Antibody edits against the copper chaperone CopZ

The starting design is an antibody Fv that sits on one helix of the bacterial copper chaperone CopZ and its flanking loops. All structures and binding outcomes here are computed, not measured.

Target: MAVATIEVQGMTCQGCVKSVTKALQAVDGVTSTDVSLEKNQATVTYEEGKTTVSDLKLAIEDAGYDVA

Starting design: VH: QVQLLESGGKLVKPGGSLRLSCAASGFTLIDYYMIWIRQAPGKGLEWISYIRRKSGKKIYADSLMGRFTISRDNAKNSLYLQMNSLRTEDTAVYYCARHNRRVGLKGPGGPYGMHWGQGTLVTVSS VL: DIVMTQSPLSLPVTPGEPASISCRSSQSLVEEDGINMLEWYLQKPGQSPQLLIYLASKRASGVPDRFSGSGSGTDFTLKISRVEAEDAGVYYCMQFNSKSLTFGGGTKVEIK

In silico complex, binder last:
């Protein structure tokens, strides 16, 4: 298990948080997510080998939010 | 069967405009990053633009910002490139491409590399 | 945009000899998980580019083991341990992230 912390731009409400959470939870190998509106970040626990930090960033961007 | 079929390449005069089309079949276009790439005769590959999957956010190469516009029509499963203020250095074969990477994607062909169309030639005459 | 710089631009090689191609990026391609998002392509005359290496070091399906990729961060290398005539063409490194997709300038490998 590994943990990634990704800065997420453009989240303004809990609806944004739910969208990012759903996108990350759909990635194969993700076991937990903590999306913080206050910190503008997503903390993701995942299985190495099933996904990558690059995949997690793409998932957030496909949900409509930019990563830093 | 994944296919990308570019069309619309032709001879145009400097300062002119041209719209290229790319018809996709065998996959749903919004599930992938769709890309325009060009190659001038005897030169290397140059990225022009891509469009993000579902959100449709448009990303352009710095050198081409402002003259070219990428778009898509999801109902027609098609990608477009509008080219304005054409210059002789825009002469190239223009490729439509799909980056195979798709988050959570499994199966043959892997999540890497690209599927390319055969290209369409744009000649900006001098 | 991330600038990808390849060297050499032209590489004449005698069949059976090794070849080495360098690619340098203007920004790091390694993520915090140690994975480098870098691909190598070969474009043979009259063909679309074909994938050789992904994730900097992994061979694509059907690619012979004489091809190997290495490097991390900003400096990457493609090696061919014994060049064959079919290996002639132009080699490109490429990076793709959520903000840009850029190619190196290409390295033309010529069989002498």
């Amino acid at each position: 298990m590994a943990v990634a912390t990704i800065e997420v731009q453009g989240m303004t409400c809990q609806g944004c948080v739910k969208s990012v959470t759903k996108a990350l939870q759909a990635v194969d190998g993700v076991t937990s997510t903590d999306v913080s509106l206050e910190k503008n970040q997503a903390t993701v626990t995942y299985e190495e080998g099933k996904t990558t930090v690059s995949d997690l960033k793409l998932a957030i961007e496909d949900a409509g939010y930019d990563v830093a | 069967q994944v296919q990308l079929l570019e069309s619309g390449g032709k001879l145009v005069k400097p300062g002119g405009s041209l719209r290229l089309s790319c018809a996709a079949s065998g996959f749903t276009l919004i599930d992938y990053y769709m890309i325009w790439i060009r190659q001038a005769p005897g030169k290397g590959l140059e990225w022009i633009s891509y469009i993000r999957r579902k959100s449709g956010k448009k990303i352009y190469a710095d050198s081409l910002m402002g003259r070219f516009t990428i778009s898509r029509d999801n109902a027609k499963n098609s990608l477009y490139l509008q080219m304005n203020s054409l210059r002789t250095e825009d002469t190239a074969v223009y490729y439509c491409a799909r980056h195979n990477r798709r988050v959570g994607l499994k199966g043959p062909g892997g999540p890497y590399g690209m599927h390319w169309g055969q290209g369409t030639l744009v000649t900006v005459s001098s | 945009d991330i600038v990808m710089t390849q060297s050499p631009l032209s590489l004449p090689v005698t069949p059976g000899e090794p070849a080495s191609i360098s690619c340098r990026s203007s920004q790091s391609l390694v993520e915090e998980d140690g994975i480098n998002m870098l691909e190598w392509y070969l474009q043979k005359p009259g063909q679309s580019p074909q994938l050789l290496i992904y994730l900097a070091s992994k061979r694509a399906s059907g690619v012979p083991d004489r091809f190997s990729g290495s490097g991390s961060g900003t400096d990457f290398t493609l090696k061919i341990s014994r060049v064959e005539a079919e290996d002639a063409g132009v080699y490109y490194c490429m990076q793709f992230n959520s903000k840009s997709l850029t190619f190196g300038g290409g390295t033309k490998v010529e069989i002498k």

Numbering is sequential along each chain. Antibody residues carry HC (heavy chain) or LC (light chain), and unprefixed residues belong to CopZ.

The helix runs from Val53 to Ala63 and is largely acidic. In CDR-H2, HC Arg52, HC Arg53 and HC Lys57 form salt bridges with Glu61, Asp62 and Asp66, respectively. In CDR-H3, HC Arg101 pairs with Asp55, while HC Val103 rests against Leu58 and its neighbours. CDR-L1 covers Thr52 through Ser54 and reaches Lys57, and CDR-L3 meets Glu61. This design is the current lead at the outset.

1. HC Y33I and LC E31D+E32K. HC Tyr33, in CDR-H1, grazes Leu58 and Asp62. In CDR-L1, LC Glu31 touches Val53 and pairs with Lys57, and LC Glu32 lies against Ala4 and Val53. The combination is predicted to be severely damaging, leaving no reliable binding mode. Reversing a charge near Lys57 may contribute, though the edits cannot be separated.

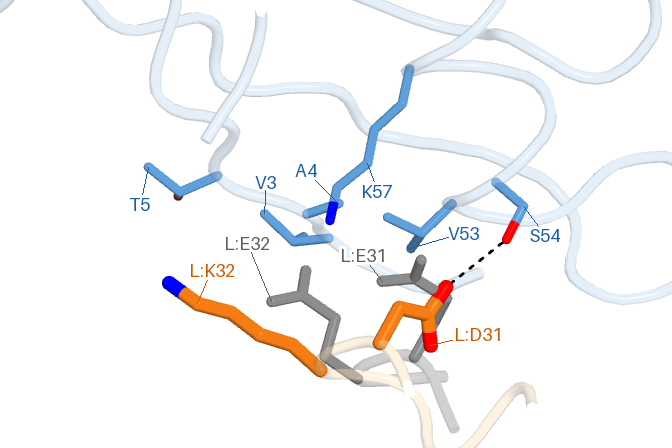
LC E31D+E32K near Ala4, Val53 and Lys57, with old side chains gray, new ones orange and target residues blue. Here and below, any dashes link polar atoms that lie close in one sampled model; the description keeps to bonds found in a majority of the models.

2. HC Y33E and LC D33F+S98L. HC Tyr33 skims Leu58 and Asp62, LC Asp33 hydrogen-bonds to the Val53 backbone, and LC Ser98, in CDR-L3, hydrogen-bonds to Glu61. This mutant is predicted to be strongly deleterious and cannot be placed with confidence. Neither hydrophobic replacement can make those side-chain hydrogen bonds, and the added glutamate probably faces an acidic surface.

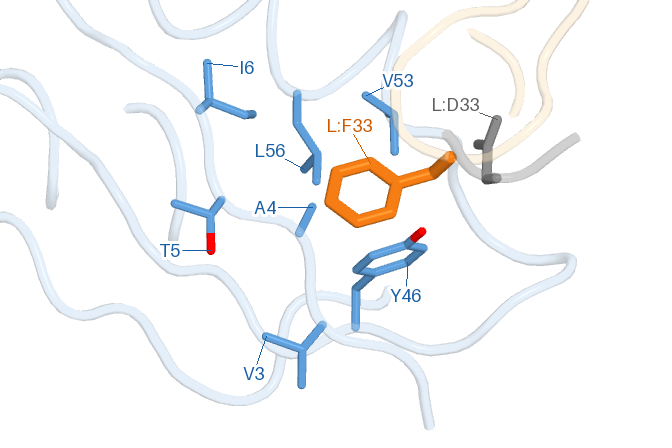
LC D33F near Ala4, Tyr46 and Val53, with the mutant overlaid on the earlier pose.

3. LC E32N+I35T+S98D. LC Glu32 contacts Ala4 and Val53, LC Ile35 leans on Thr52, and LC Ser98 bonds to Glu61. Together the edits are predicted to be highly damaging, and the docking becomes uncertain. One plausible cause is repulsion between the new aspartate and Glu61.

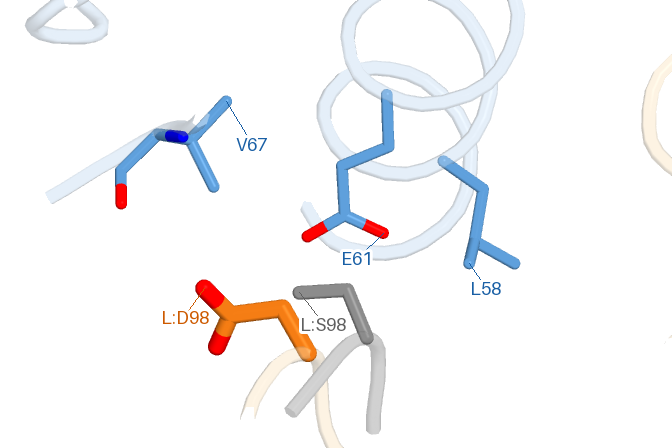
LC S98D beside Leu58, Glu61 and Val67.

4. HC R52G+S55G and LC D33Y. HC Arg52 pairs with Glu61, HC Ser55 brushes Glu61 and Asp62, and LC Asp33 holds the Val53 backbone. The result is predicted to be severely deleterious, with no dependable complex. Two glycines remove a salt bridge and may loosen CDR-H2, while tyrosine may be too bulky for the aspartate's place.

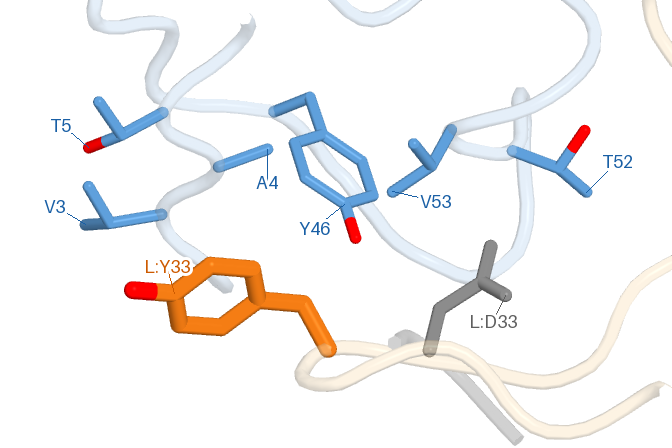
LC D33Y near Tyr46, Thr52 and Val53.

5. HC R52K and LC D33E+I35V. The original residues engage Glu61, the Val53 backbone and Thr52, respectively. Although conservative, these edits are predicted to be very damaging, and no trustworthy pose emerges. Charges are unchanged, so side-chain length and hydrogen-bond geometry probably matter in at least one of these places.

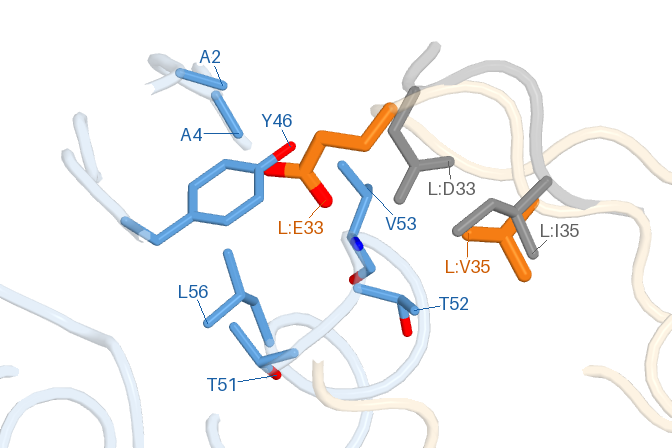
LC D33E+I35V near Tyr46, Thr52 and Val53, with the mutant superposed on the earlier pose.

6. HC R52K and LC E31L+S98G. HC Arg52 and LC Ser98 both bond to Glu61, and LC Glu31 pairs with Lys57. This set is predicted to be strongly deleterious, and its placement is unresolved. Leucine and glycine give up polar contacts to two charged residues at once, perhaps more than the interface can absorb.

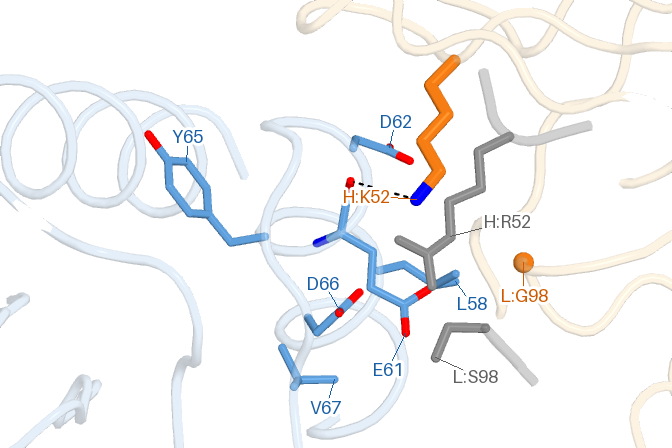
HC R52K and LC S98G around Leu58, Glu61 and Asp66.

7. LC D33E+I35L+S98D. The residues replaced contact Val53, Thr52 and Glu61, in that order. The mutant is predicted to be severely damaging and has no convincing binding mode. As in mutant 3, an acid beside Glu61 is a suspect, and the longer glutamate may fit the Val53 backbone poorly.

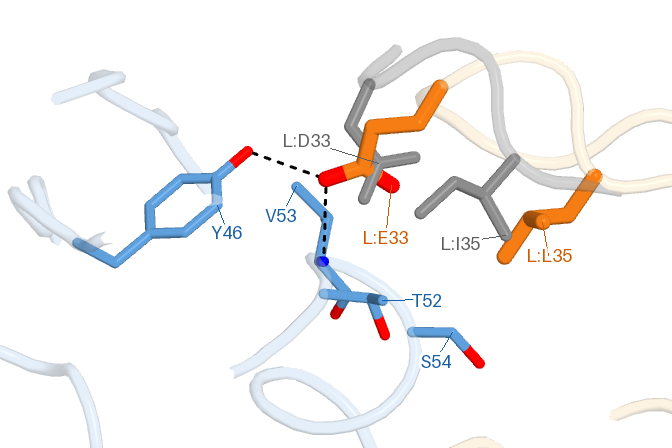
LC D33E+I35L near Tyr46, Thr52 and Val53.

8. HC Y33K+R52L+R101S. HC Tyr33 lightly contacts Leu58 and Asp62, and HC Arg52 pairs with Glu61. HC Arg101 bonds to Ser54 and Asp55 and lies against Leu58. These edits are predicted to be deleterious. The leucine rests on Glu61 and Asp62, while the lysine only grazes Leu58 and the serine only grazes Asp55. New hydrogen bonds to the backbones of Gly49, Lys50 and Asp62 apparently do not repay the lost salt bridges.

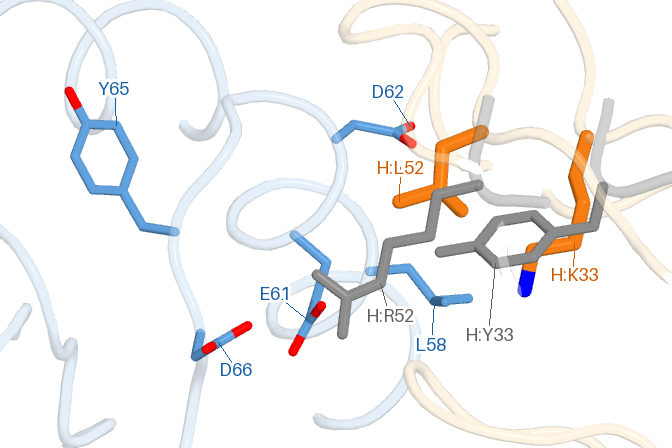
HC Y33K+R52L near Leu58, Glu61 and Asp62.

9. LC S98R. LC Ser98 touches and hydrogen-bonds to Glu61. The edit is predicted to be advantageous, and this mutant becomes the current lead. The arginine forms a salt bridge with Glu61 and extends along Ser54, Lys57 and Leu58. Its charge pairing and broader contact probably outweigh both the nearby positive charge of Lys57 and the loss of the bridge from HC Lys57 to Asp66.

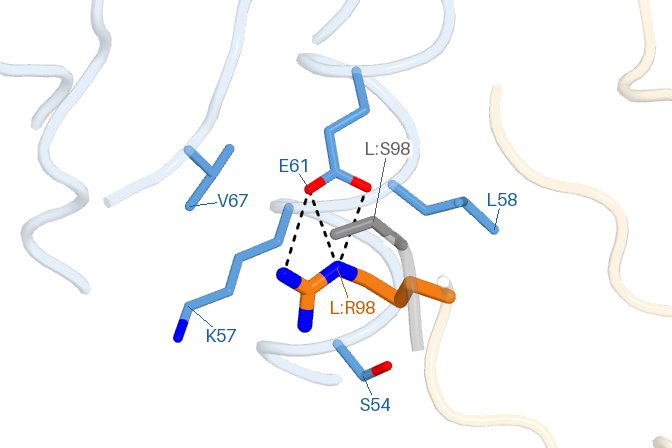
LC S98R among Ser54, Lys57, Leu58 and Glu61.

10. HC V103I and LC V30Q+E31D. HC Val103 sits against Asp55, Leu58 and Ala59. LC Val30 has no stable target contact, and LC Glu31 touches Val53 and Ser54 and pairs with Lys57. The trio is predicted to be beneficial and is carried forward into the current lead.

The pose shifts. HC Ile103 meets Thr52 and bonds to Asp55 through its backbone, LC Asp31 just reaches Ser54, and LC Gln30 makes no lasting contact. HC Tyr33 switches its hydrogen bond from Asp62 to Glu61, HC Arg52 gains a bridge to Asp66, and HC Arg101 loses its bridge to Asp55. The benefit may come from this overall reseating. LC E31D also appeared in mutant 1, so it cannot be judged apart from its companions.

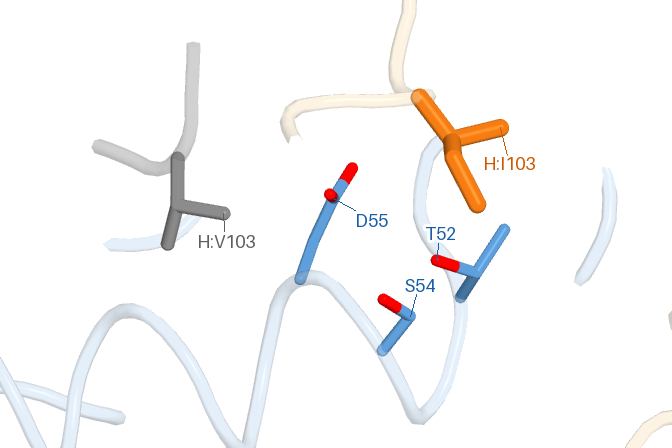
HC V103I near Thr52, Ser54 and Asp55, with the old binder overlaid on the new pose.

11. HC R52G+I103R and LC E32N. HC Arg52 bridges Glu61 and Asp66, and HC Ile103 engages Thr52 and Asp55. LC Glu32 touches Val53 and now pairs with Lys57. The combination is predicted to be highly damaging. The antibody adopts a different pose, with the glycine skimming Leu58 and Glu61, the arginine finding no steady partner and the asparagine landing on Lys22. Removing charge pairs from both chains likely unseats it.

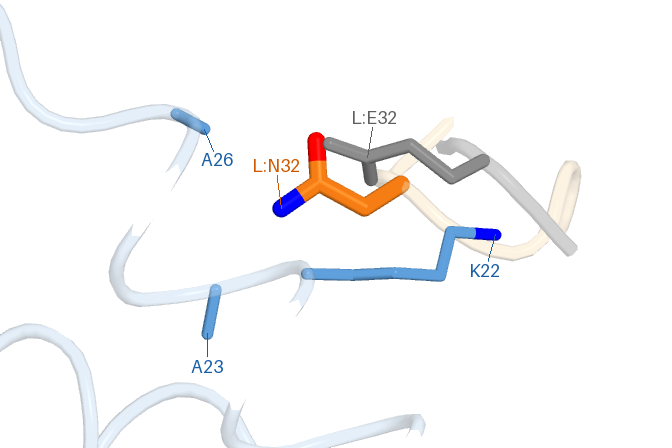
LC E32N near Lys22, Ala23 and Ala26, with the old binder superposed on the new pose.

12. HC R102I and LC D33S+I35N. HC Arg102 brushes Asp55 and Leu58, LC Asp33 bonds to Tyr46 and the Val53 backbone, and LC Ile35 rests on Thr52. This mutant is predicted to be strongly deleterious. The new isoleucine contacts Asp55, Leu58 and Ala59, and the asparagine stays on Thr52. The serine keeps the Val53 bond but loses Tyr46, and HC Arg52 releases Asp66. The added hydrophobic contact seems a poor trade for these polar links.

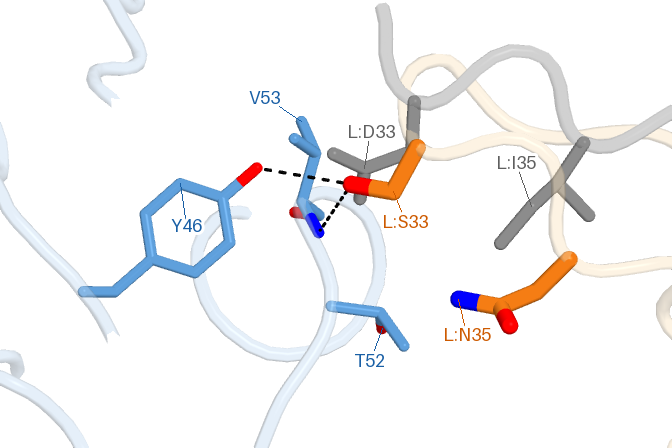
LC D33S+I35N near Tyr46, Thr52 and Val53.

13. HC G104N. HC Gly104, in CDR-H3, hydrogen-bonds to Asp55 through its backbone. The edit is predicted to be neutral and is not kept. Asparagine preserves that bond and adds one to the Lys50 backbone, which may be worth little at an edge where water competes.

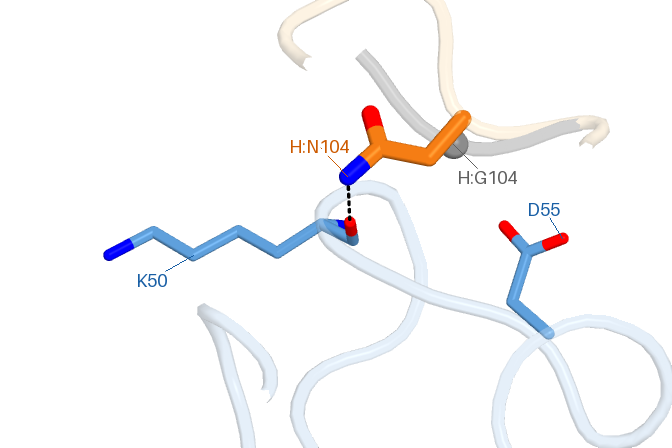
HC G104N beside Lys50 and Asp55.

14. HC R52S+G104K and LC D31H. HC Arg52 pairs with Glu61 and Asp66, the HC Gly104 backbone bonds to Asp55, and LC Asp31 grazes Ser54. These edits are predicted to be severely damaging, and the complex cannot be modelled reliably. Serine cannot replace the arginine's salt bridges, a likely cause, though the other edits may contribute.

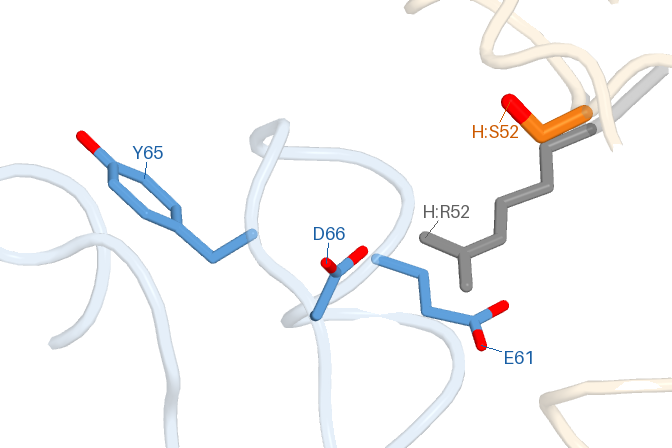
HC R52S near Glu61, Tyr65 and Asp66, with the mutant overlaid on the earlier pose.

15. LC M37T. LC Met37, in CDR-L1, makes only slight contact with Ser54. The edit is predicted to be deleterious. Threonine has no steady target contact, LC Asp33 loses Tyr46 while gaining a bond to the Ser54 backbone, and LC Ile35 leaves Thr52. The longer side chain probably helps support the loop against the target.

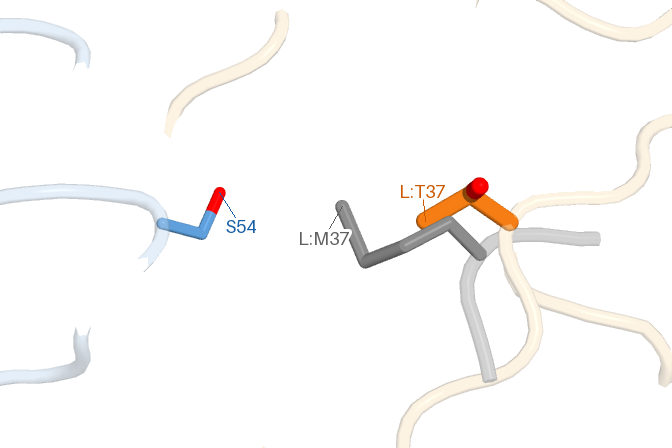
LC M37T beside Ser54.

16. HC S55A+G109S and LC M37F. HC Ser55 skims Glu61, Asp62 and Gly64, HC Gly109 has no regular target contact, and LC Met37 brushes Ser54. The set is predicted to be advantageous, and all three edits enter the current lead. HC Ala55 forms a backbone-to-backbone hydrogen bond with Asp62, HC Arg53 settles against Asp62, and LC Phe37 presses on Ser54. HC Ser109 stays out of contact. A closer fit at both ends of the helix may explain the gain, but no single edit can be credited.

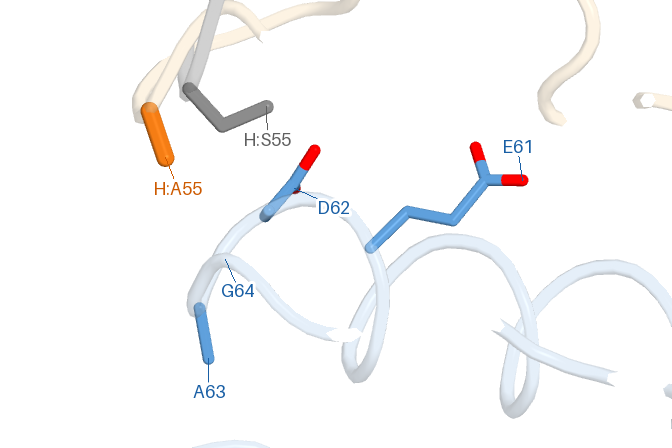
HC S55A near Glu61, Asp62 and Gly64.

17. HC L105A and LC D31E+R98H. HC Leu105 grazes Lys50 and LC Asp31 grazes Ser54. LC Arg98 bonds to Ser54, lies along Lys57 and pairs with Glu61. This mutant is predicted to be damaging. The glutamate regains its bridge to Lys57, but the alanine loses contact and HC Ile103 slips off Thr52. Histidine touches Lys57 and Val67 and hydrogen-bonds to Glu61. Shorter and mostly uncharged, it gives up the salt bridge and the Ser54 bonds, which plausibly contributes to the loss.

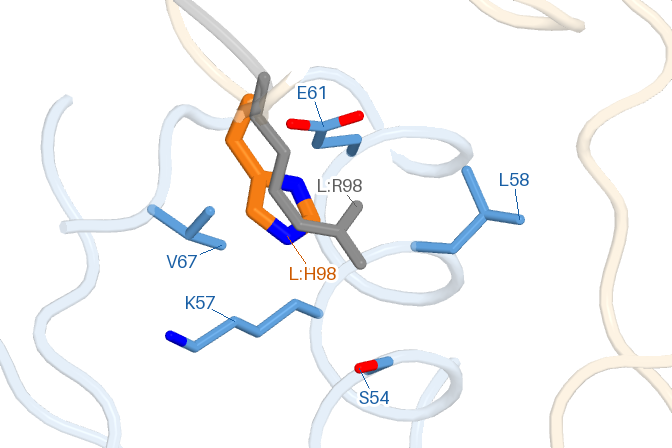
LC R98H among Ser54, Lys57, Glu61 and Val67.

18. HC R102Q+I103F+G104P. HC Arg102 lightly touches Asp55 and Leu58, and HC Ile103 rests on Thr52. The backbones of HC Ile103 and HC Gly104 both bond to Asp55. The edits are predicted to be deleterious. All three new residues make only glancing contact, and HC Lys106 leaves Asp28. Proline has no backbone NH to donate and, with the bulky phenylalanine, probably distorts the loop's hold on Asp55.

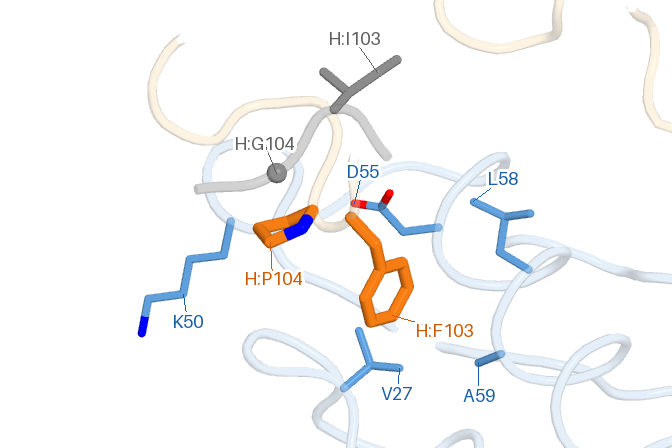
HC I103F+G104P near Lys50, Asp55 and Leu58, with the old binder overlaid on the new pose.

The best design overall is mutant 16, which carries HC S55A+V103I+G109S and LC V30Q+E31D+M37F+S98R. It is predicted to be strongly advantageous relative to the start, and its interface is modelled with confidence.

Final design: VH: QVQLLESGGKLVKPGGSLRLSCAASGFTLIDYYMIWIRQAPGKGLEWISYIRRKAGKKIYADSLMGRFTISRDNAKNSLYLQMNSLRTEDTAVYYCARHNRRIGLKGPSGPYGMHWGQGTLVTVSS VL: DIVMTQSPLSLPVTPGEPASISCRSSQSLQDEDGINFLEWYLQKPGQSPQLLIYLASKRASGVPDRFSGSGSGTDFTLKISRVEAEDAGVYYCMQFNRKSLTFGGGTKVEIK

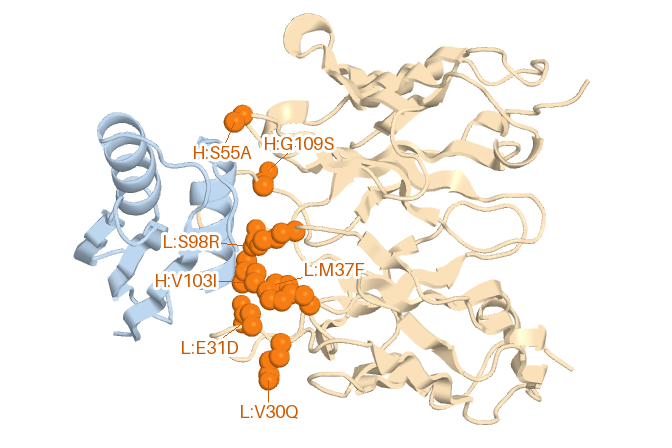
The final complex, with CopZ pale blue, the antibody pale orange and side chains that differ from the start as orange spheres.

Against CopZ, the predictions favor long basic side chains facing the acidic end of the helix and the loop beyond it. HC Arg52 pairs with Glu61 and Asp66, HC Arg53 with Asp62, and HC Lys57 with Asp66, while HC Tyr33 covers Leu58 and bonds to Glu61. LC Arg98, spanning Ser54 to Glu61, is the only gain traced to a single edit.

At the other end, they favor acids and snug nonpolar contact: LC Glu32 for Lys57, the short LC Asp33 for Tyr46 and the Val53 backbone, LC Ile35 and HC Ile103 on Thr52, and a sizeable side chain at LC 37 over Ser54. CDR-H3 should keep its backbone available to Asp55, with glycine or asparagine at HC 104.

The predictions disfavor shrinking LC 37 to threonine. They also argue against acids facing Glu61, proline at HC 104, and replacing HC Arg52, LC Glu32, LC Asp33 or LC Ile35, although these warnings all rest on mutants with several edits.